The target is a helix-turn-helix domain-containing protein from Bacilli.

Target sequence: MYLTVKETAEYLSLPESYIETLIREKRVRTLFDGEQYLLYKEQFNTHFEQLEKMKKRMEEEANEPLPEDPDVKDED

Starting binder sequence: DSGYSEREIAMMLKTLLRAALKQADKIPSKLIASMMLSRVYGAYRQSRAAKSKSEKLRWLATGMAALMEFIAESKRLQQ

Structure prediction before any mutation:
Amino acid sequence: MYLTVKETAEYLSLPESYIETLIREKRVRTLFDGEQYLLYKEQFNTHFEQLEKMKKRMEEEANEPLPEDPDVKDED
Amino acid sequence: DSGYSEREIAMMLKTLLRAALKQADKIPSKLIASMMLSRVYGAYRQSRAAKSKSEKLRWLATGMAALMEFIAESKRLQQ
Repeated sequence: MYLTVKETAEYLSLPESYIETLIREKRVRTLFDGEQYLLYKEQFNTHFEQLEKMKKRMEEEANEPLPEDPDVKDED
Repeated sequence: DSGYSEREIAMMLKTLLRAALKQADKIPSKLIASMMLSRVYGAYRQSRAAKSKSEKLRWLATGMAALMEFIAESKRLQQ
């Protein structure tokens, strides 16, 4: 399914100007139909999945034990 | 030399992760959260993998800068 810039902005809850910036900076995939840019809706699903996996990894790593106090090395 | 221990660097990296996670929960757009969080997490992983304290600190600084950009962008999106 392809969305216009306006529809994409509504879908992502972002300003249209932000979507235009993403297109200009080539940070999203587009198709030009001869009149306007269209964005494939499903490309954003990968970002949503990656977000949740990344958050879980970050939470796990934030909870890892700290390394040992290096007081032995500091005294050398 | 750097003046930071491995424990201190690890603590700063954990602080970076917690701050980024908190910021990601504030932004309504999952796309923006994903894109910005991946930049912070990427720098974190590079810092953790680096073999010298100097390089670890450089990547930590990069991650902190990415977090500051994330915070600034979140504020602009609320205008």

All structures and binding outcomes described here are computed predictions, not measurements.

Problem: What does the mutation R48K, in the binder's second helix, do to the starting design?

Solution: Predicted affinity is essentially unchanged. Arg48 forms salt bridges with the target's Glu61 and Glu64, and lysine does the same, so either positive side chain seems to serve. The starting design remains the baseline.

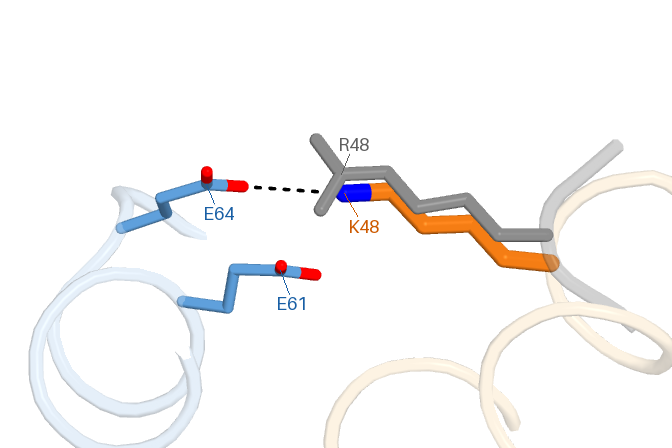
R48K beside the target's Glu61 and Glu64, with the old side chain in gray, the new one in orange and target residues in blue. Here and below, any dashes link polar atoms that lie close in one sampled model; a bond that most other predictions lack is treated as absent in the text.

Problem: How does E6V, early in the binder's first helix, compare with the baseline?

Solution: The modelled interaction is about as strong as before. Glu6 only grazes the target's Pro67, and valine finds no consistent partner. Binder Arg7 loses its hydrogen bond to the Pro67 backbone and binder Leu77 leaves the target's Leu14, at no evident cost. The mutation is not kept.

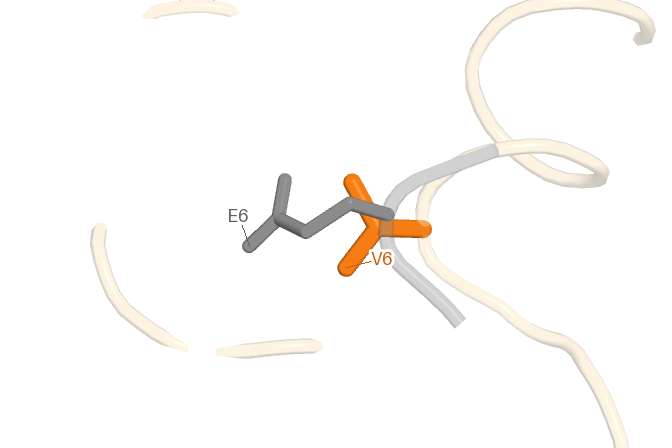
E6V, with no target residue near enough to be drawn.

Problem: What follows from R18K, further along the first helix?

Solution: This design is neither a better nor a poorer predicted binder. Arg18 rests against the target's Ala62 and hydrogen-bonds to its backbone, whereas lysine keeps only the touch. Binder Glu73 also loses its hydrogen bond to the target's Tyr18, while binder Ser34 gains contact with Leu51. Neither lost bond appears essential, and the baseline stands.

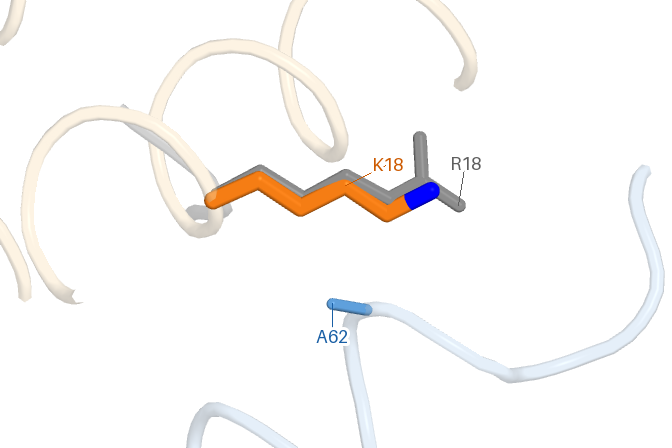
R18K next to the target's Ala62.

Problem: What happens when S34E puts a longer, acidic side chain in the second helix?

Solution: The mutation is predicted to stabilize the complex. Ser34 reaches only the target's His47, hydrogen-bonding to its backbone. Glutamate hydrogen-bonds to His47 and also lies against Gln50, Leu51 and Met54. Its length probably lets it cover more of this target helix while offering a polar tip to the histidine.

Elsewhere, binder Ser29 gains a hydrogen bond to the target's Leu12 backbone, while binder Met35 and Leu77 lose contact with Arg27 and Tyr18, respectively. This design becomes the baseline.

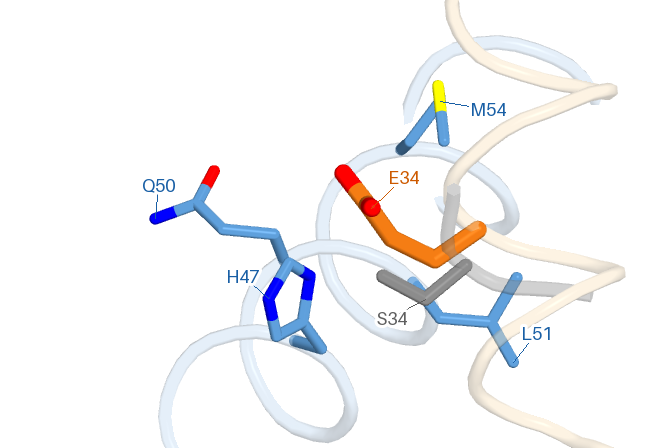
S34E among the target's His47, Gln50, Leu51 and Met54.

Problem: How does the new baseline respond to Y41I in the second helix?

Solution: Predicted affinity is lower. Tyr41 lies across the target's Met54, Met58 and Glu61 and hydrogen-bonds to Glu61. Isoleucine touches Arg57 and Met58 but gives up Met54 and Glu61, and the bond from binder Ser29 to Leu12 disappears. A short, branched side chain seems unable to cover the surface that the ring does. Tyr41 stays.

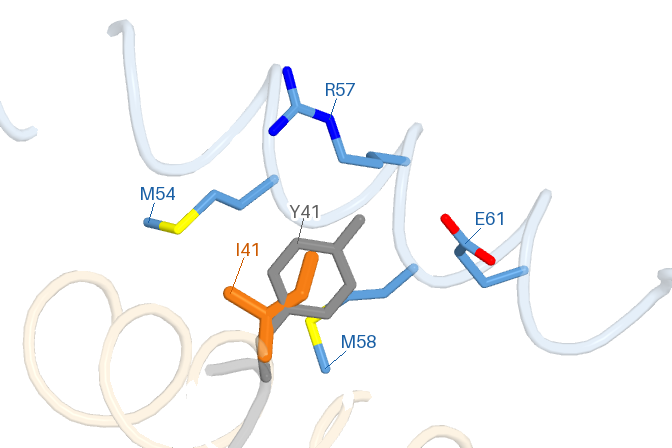
Y41I with the target's Met54, Arg57, Met58 and Glu61.

Problem: What is the effect of S29F, in the loop before the binder's second helix?

Solution: The modelled interaction holds roughly steady. Phenylalanine keeps serine's contact with the target's Leu14 but has no hydroxyl to bond with the Leu12 backbone. Binder Tyr41 and Glu73 gain contacts with the target's Arg57 and Tyr18, respectively, while binder Arg39 comes near the similarly charged Arg27. These shifts may offset one another, and the baseline is retained.

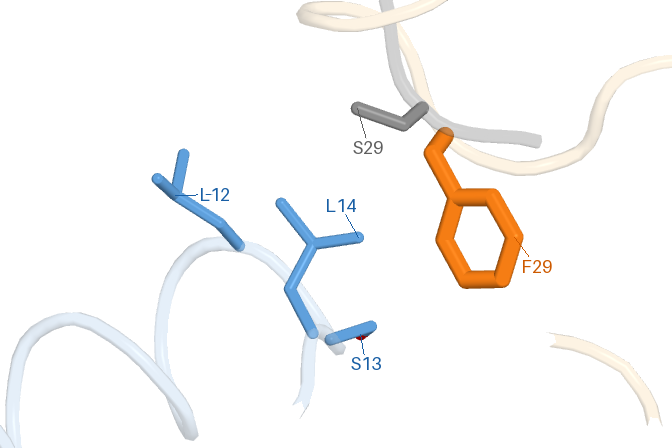
S29F near the target's Leu12, Ser13 and Leu14.

Problem: Where does K30I, at the start of the second helix, leave the design?

Solution: It is a poorer predicted binder. Lys30 leans on the target's Phe48 and Leu51, whereas isoleucine meets His47 and Phe48 and misses Leu51. Although these partners are hydrophobic, lysine's long carbon chain apparently fits them better than a compact hydrophobic group does. The mutation is dropped.

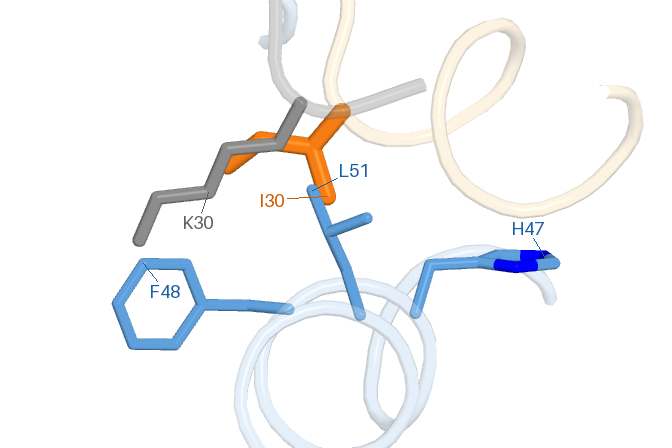
K30I beside the target's His47, Phe48 and Leu51.

Problem: What comes of E34T, which puts threonine in the second helix?

Solution: The modelled interaction gets weaker. Threonine behaves like the original serine, touching the target's His47 and hydrogen-bonding to its backbone. Glutamate's contacts with Gln50, Leu51 and Met54 are gone, as is the bond from binder Ser29 to Leu12. This suggests that a hydrogen bond without reach is not enough here. Glu34 remains.

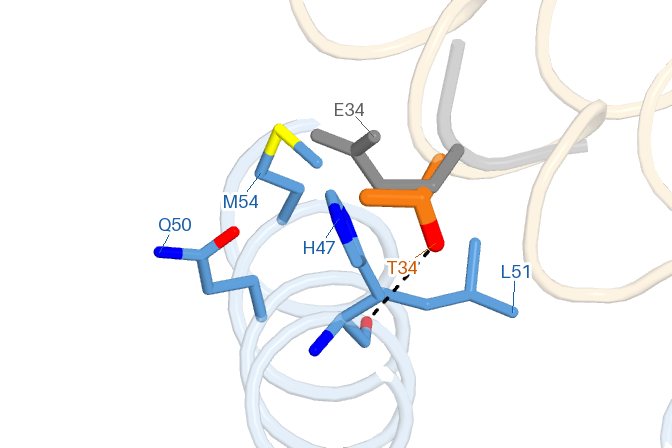
E34T facing the target's His47, Gln50, Leu51 and Met54.

Problem: How does Y41Q, with an amide in place of the aromatic ring, fare?

Solution: It is predicted to destabilize the complex. Glutamine still touches the target's Met54 and Met58 and hydrogen-bonds to Glu61, but no longer lies against that glutamate. Binder Tyr44 and Arg48 lose their polar links to Glu61, although binder Arg45 gains a salt bridge there, and binder Leu17 leaves Met58. The ring may help organize this whole patch in a way that a flexible amide cannot. The baseline keeps tyrosine.

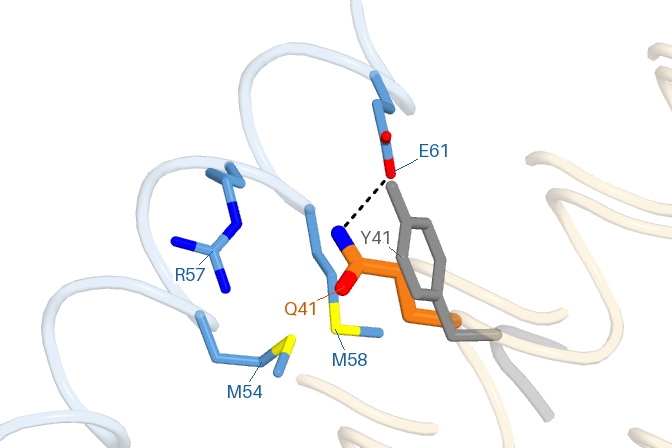
Y41Q with the target's Met54, Arg57, Met58 and Glu61.

Problem: What does K30R, an exchange of one basic residue for another, do?

Solution: Predicted affinity is much higher. Arginine touches the same target residues as lysine, Phe48 and Leu51. Elsewhere, binder Tyr41 gains contact with Arg57 and binder Leu77 returns to Tyr18. The contacts alone do not explain so large an effect. One possibility is that arginine keeps the length isoleucine lacks and adds a flat guanidinium group, well suited to an aromatic neighbor. K30R joins S34E in the baseline.

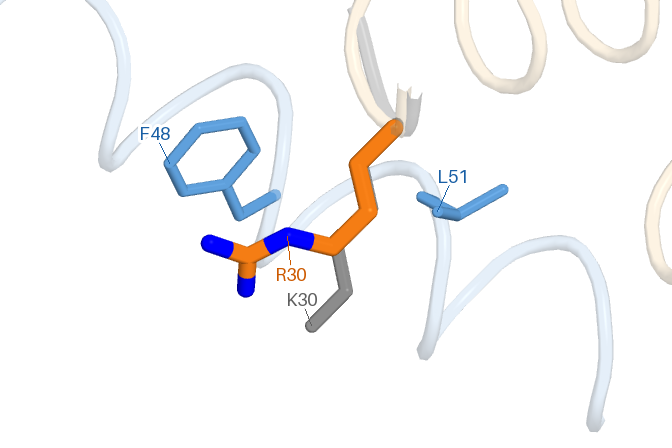
K30R against the target's Phe48 and Leu51.

Problem: What should we expect from A10I in the binder's first helix?

Solution: This design is a far poorer predicted binder. Ala10 touches the target's Pro67, and isoleucine adds Leu66. However, binder Lys14 loses its hydrogen bond to the Ala62 backbone, and binder Tyr41 and Arg48 lose their close packing and salt bridge, respectively, with Glu61. The extra bulk plausibly displaces the target's loop and disturbs the neighboring helix end. Ala10 is retained.

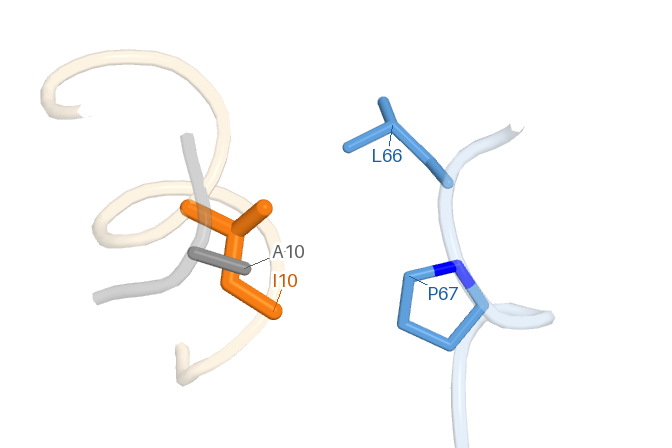
A10I beside the target's Leu66 and Pro67.

Problem: What happens when Y41F removes the tyrosine's hydroxyl group?

Solution: Predicted affinity hardly moves. Phenylalanine cannot hydrogen-bond to the target's Glu61, but it keeps contact with Arg57, Met58 and Glu61 and also meets Met54. Binder Lys14 loses its bond to Ala62, binder Leu31 leaves Leu12, and binder Glu34 leaves Met54. Set beside isoleucine and glutamine, this result suggests that the ring matters more than the hydroxyl. The baseline still carries Tyr41.

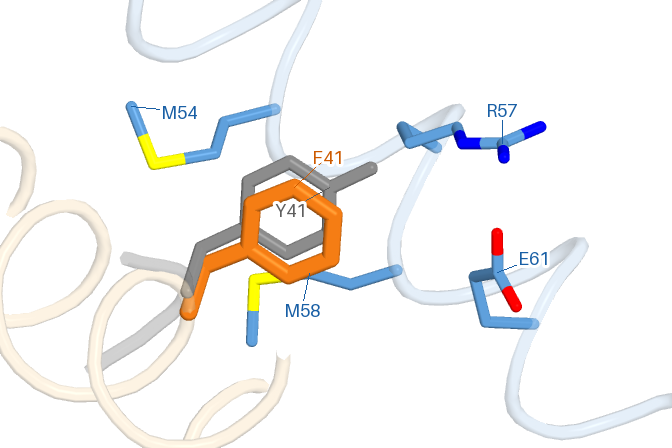
Y41F with the target's Met54, Arg57, Met58 and Glu61.

Problem: How does E6M in the first helix compare with the baseline?

Solution: The complex is predicted to be about equally stable. In the current baseline, Glu6 sits near the target's Asp69, another negative charge. Methionine removes that pairing and touches Pro70, but this acidic tail may be too mobile for either change to count. The mutation is set aside.

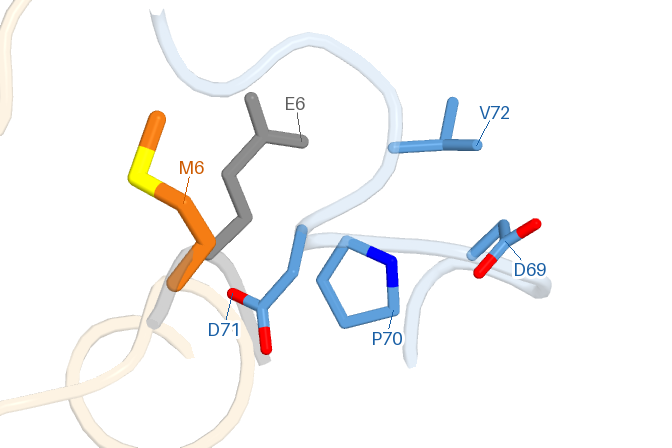
E6M near the target's Asp69, Pro70, Asp71 and Val72.

Problem: What does A20V, a modest enlargement in the first helix, bring?

Solution: The modelled interaction is much the same. Alanine and valine both merely brush the target's Met58, so the added carbons find little new surface. Binder Lys14 loses a hydrogen bond to the Glu61 backbone and binder Leu37 leaves Leu51, without a clear penalty. Ala20 stays.

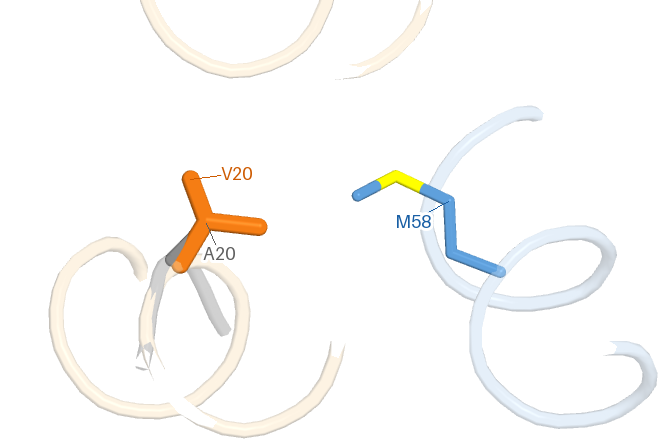
A20V next to the target's Met58.

Problem: What is the result of I32F, near the start of the second helix?

Solution: The design is a better predicted binder. Phenylalanine contacts the target's Leu14 and Tyr18, as isoleucine does, and binder Met35 now reaches Tyr18 too. A broad ring probably fills the space beside the leucine and tyrosine more fully. I32F is carried into the baseline.

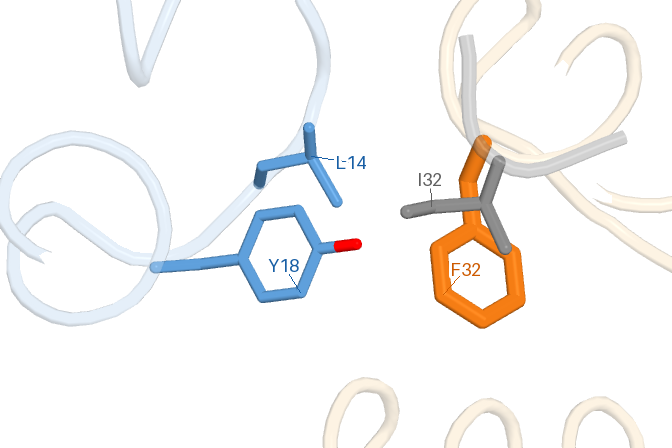
I32F against the target's Leu14 and Tyr18.

Problem: How does R7K in the first helix affect this baseline?

Solution: Predicted affinity stays level. Both arginine and lysine rest against the target's Leu66, presumably through the carbon chain they have in common. Arg7 is kept.

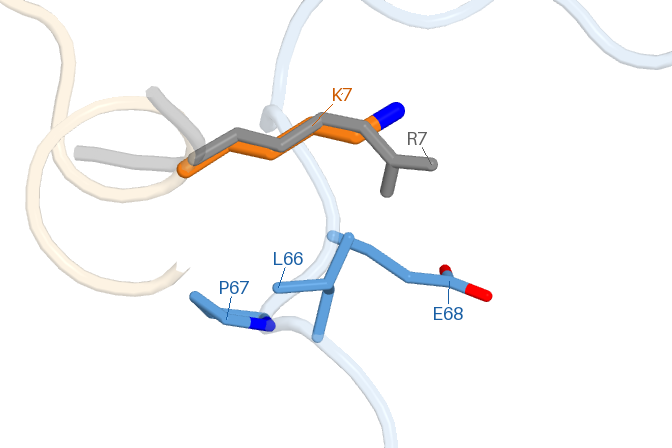
R7K near the target's Leu66, Pro67 and Glu68.

Problem: What follows when E34G removes a side chain from the second helix?

Solution: The modelled interaction gets much weaker. Glycine loses the target's His47 and Gln50 and only skims Leu51 and Met54. Binder Arg30 and Ala33 also lose Leu51, though binder Leu37 gains Lys55. As with serine and threonine, missing reach is a likely cause, and glycine's flexibility may additionally loosen the helix. Glu34 stays in the baseline.

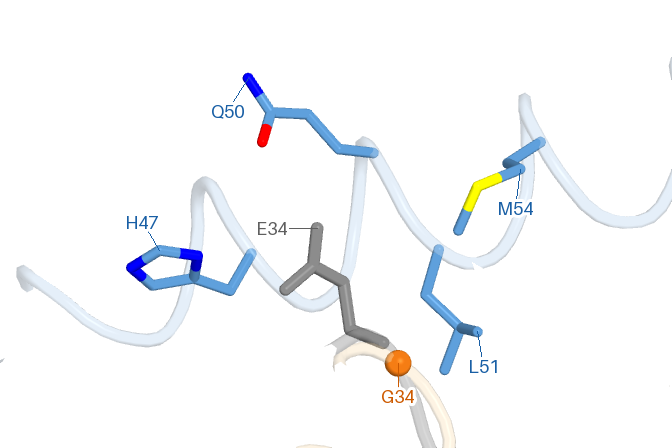
E34G opposite the target's His47, Gln50, Leu51 and Met54.

Problem: What does E6N, with a neutral polar side chain in the first helix, do?

Solution: It is predicted neither to stabilize nor to destabilize the complex appreciably. Where Glu6 just grazes the target's Pro67, asparagine touches and hydrogen-bonds to Asp71, and binder Arg7 regains its bond to the Pro67 backbone. As with valine and methionine, what position 6 does near the tail seems to matter little. The baseline is unchanged.

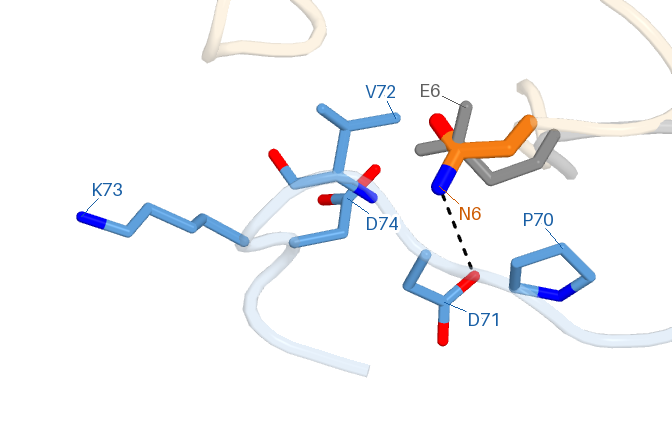
E6N near the target's Pro70, Asp71, Val72, Lys73 and Asp74.

Problem: How does L31F, near the start of the second helix, turn out?

Solution: Predicted affinity is lower. Leu31 nestles among the target's Leu12, Phe44 and His47, and phenylalanine keeps these partners and adds Leu22. Yet binder Ala33 loses Leu51 while binder Leu37 gains Lys55. The ring may be too large for this pocket and shift the helix, although the contacts do not settle the question. Leu31 is retained.

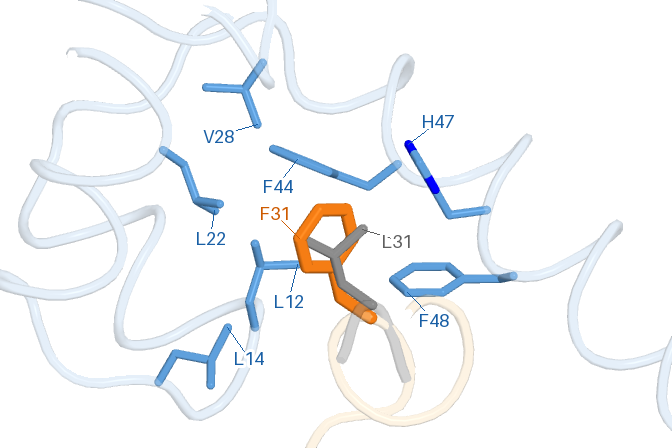
L31F among the target's Leu12, Leu14, Leu22, Val28, Phe44, His47 and Phe48.

The best design overall carries K30R, I32F and S34E, and is a far better predicted binder than the starting design, with a confidently modelled interface.

Final binder sequence: DSGYSEREIAMMLKTLLRAALKQADKIPSRLFAEMMLSRVYGAYRQSRAAKSKSEKLRWLATGMAALMEFIAESKRLQQ

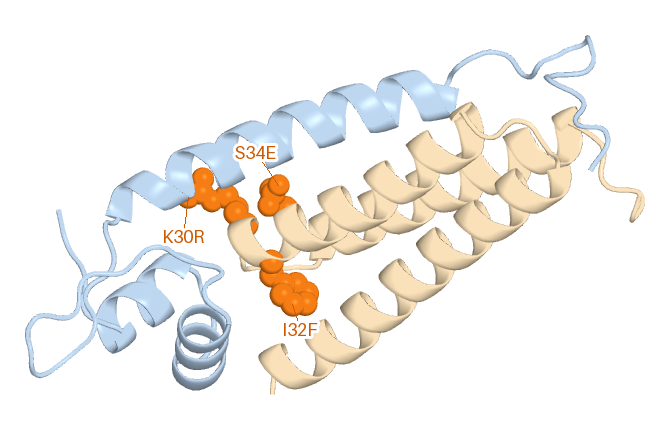
The whole final complex, with the target in pale blue, the binder in pale orange and the side chains that differ from the start as orange spheres.

The predictions favor a close fit along the binder's second helix. They prefer arginine at position 30 against the target's Phe48 and Leu51, leucine at 31 by Leu12, Phe44 and His47, and phenylalanine at 32 against Leu14 and Tyr18. Position 34 does best with glutamate, long enough to reach from His47 to Met54. Position 41 wants an aromatic ring over Met58 and Glu61, while either arginine or lysine at 48 pairs with Glu61 and Glu64.

In the first helix, the predictions favor a small residue at 10, beside the target's Pro67. Binder Lys14, Leu17, Leu21 and Asp25 also line the interface, but their preferences are untested. Positions 6, 7, 18 and 20, and loop position 29, tolerate the mutations tried.

The changes to avoid are added bulk at 10 or 31, isoleucine at 30, a short side chain or glycine at 34, and loss of the ring at 41. For this target, the predictions reward side chains that fit their site, and an extra contact alone does not ensure higher predicted affinity.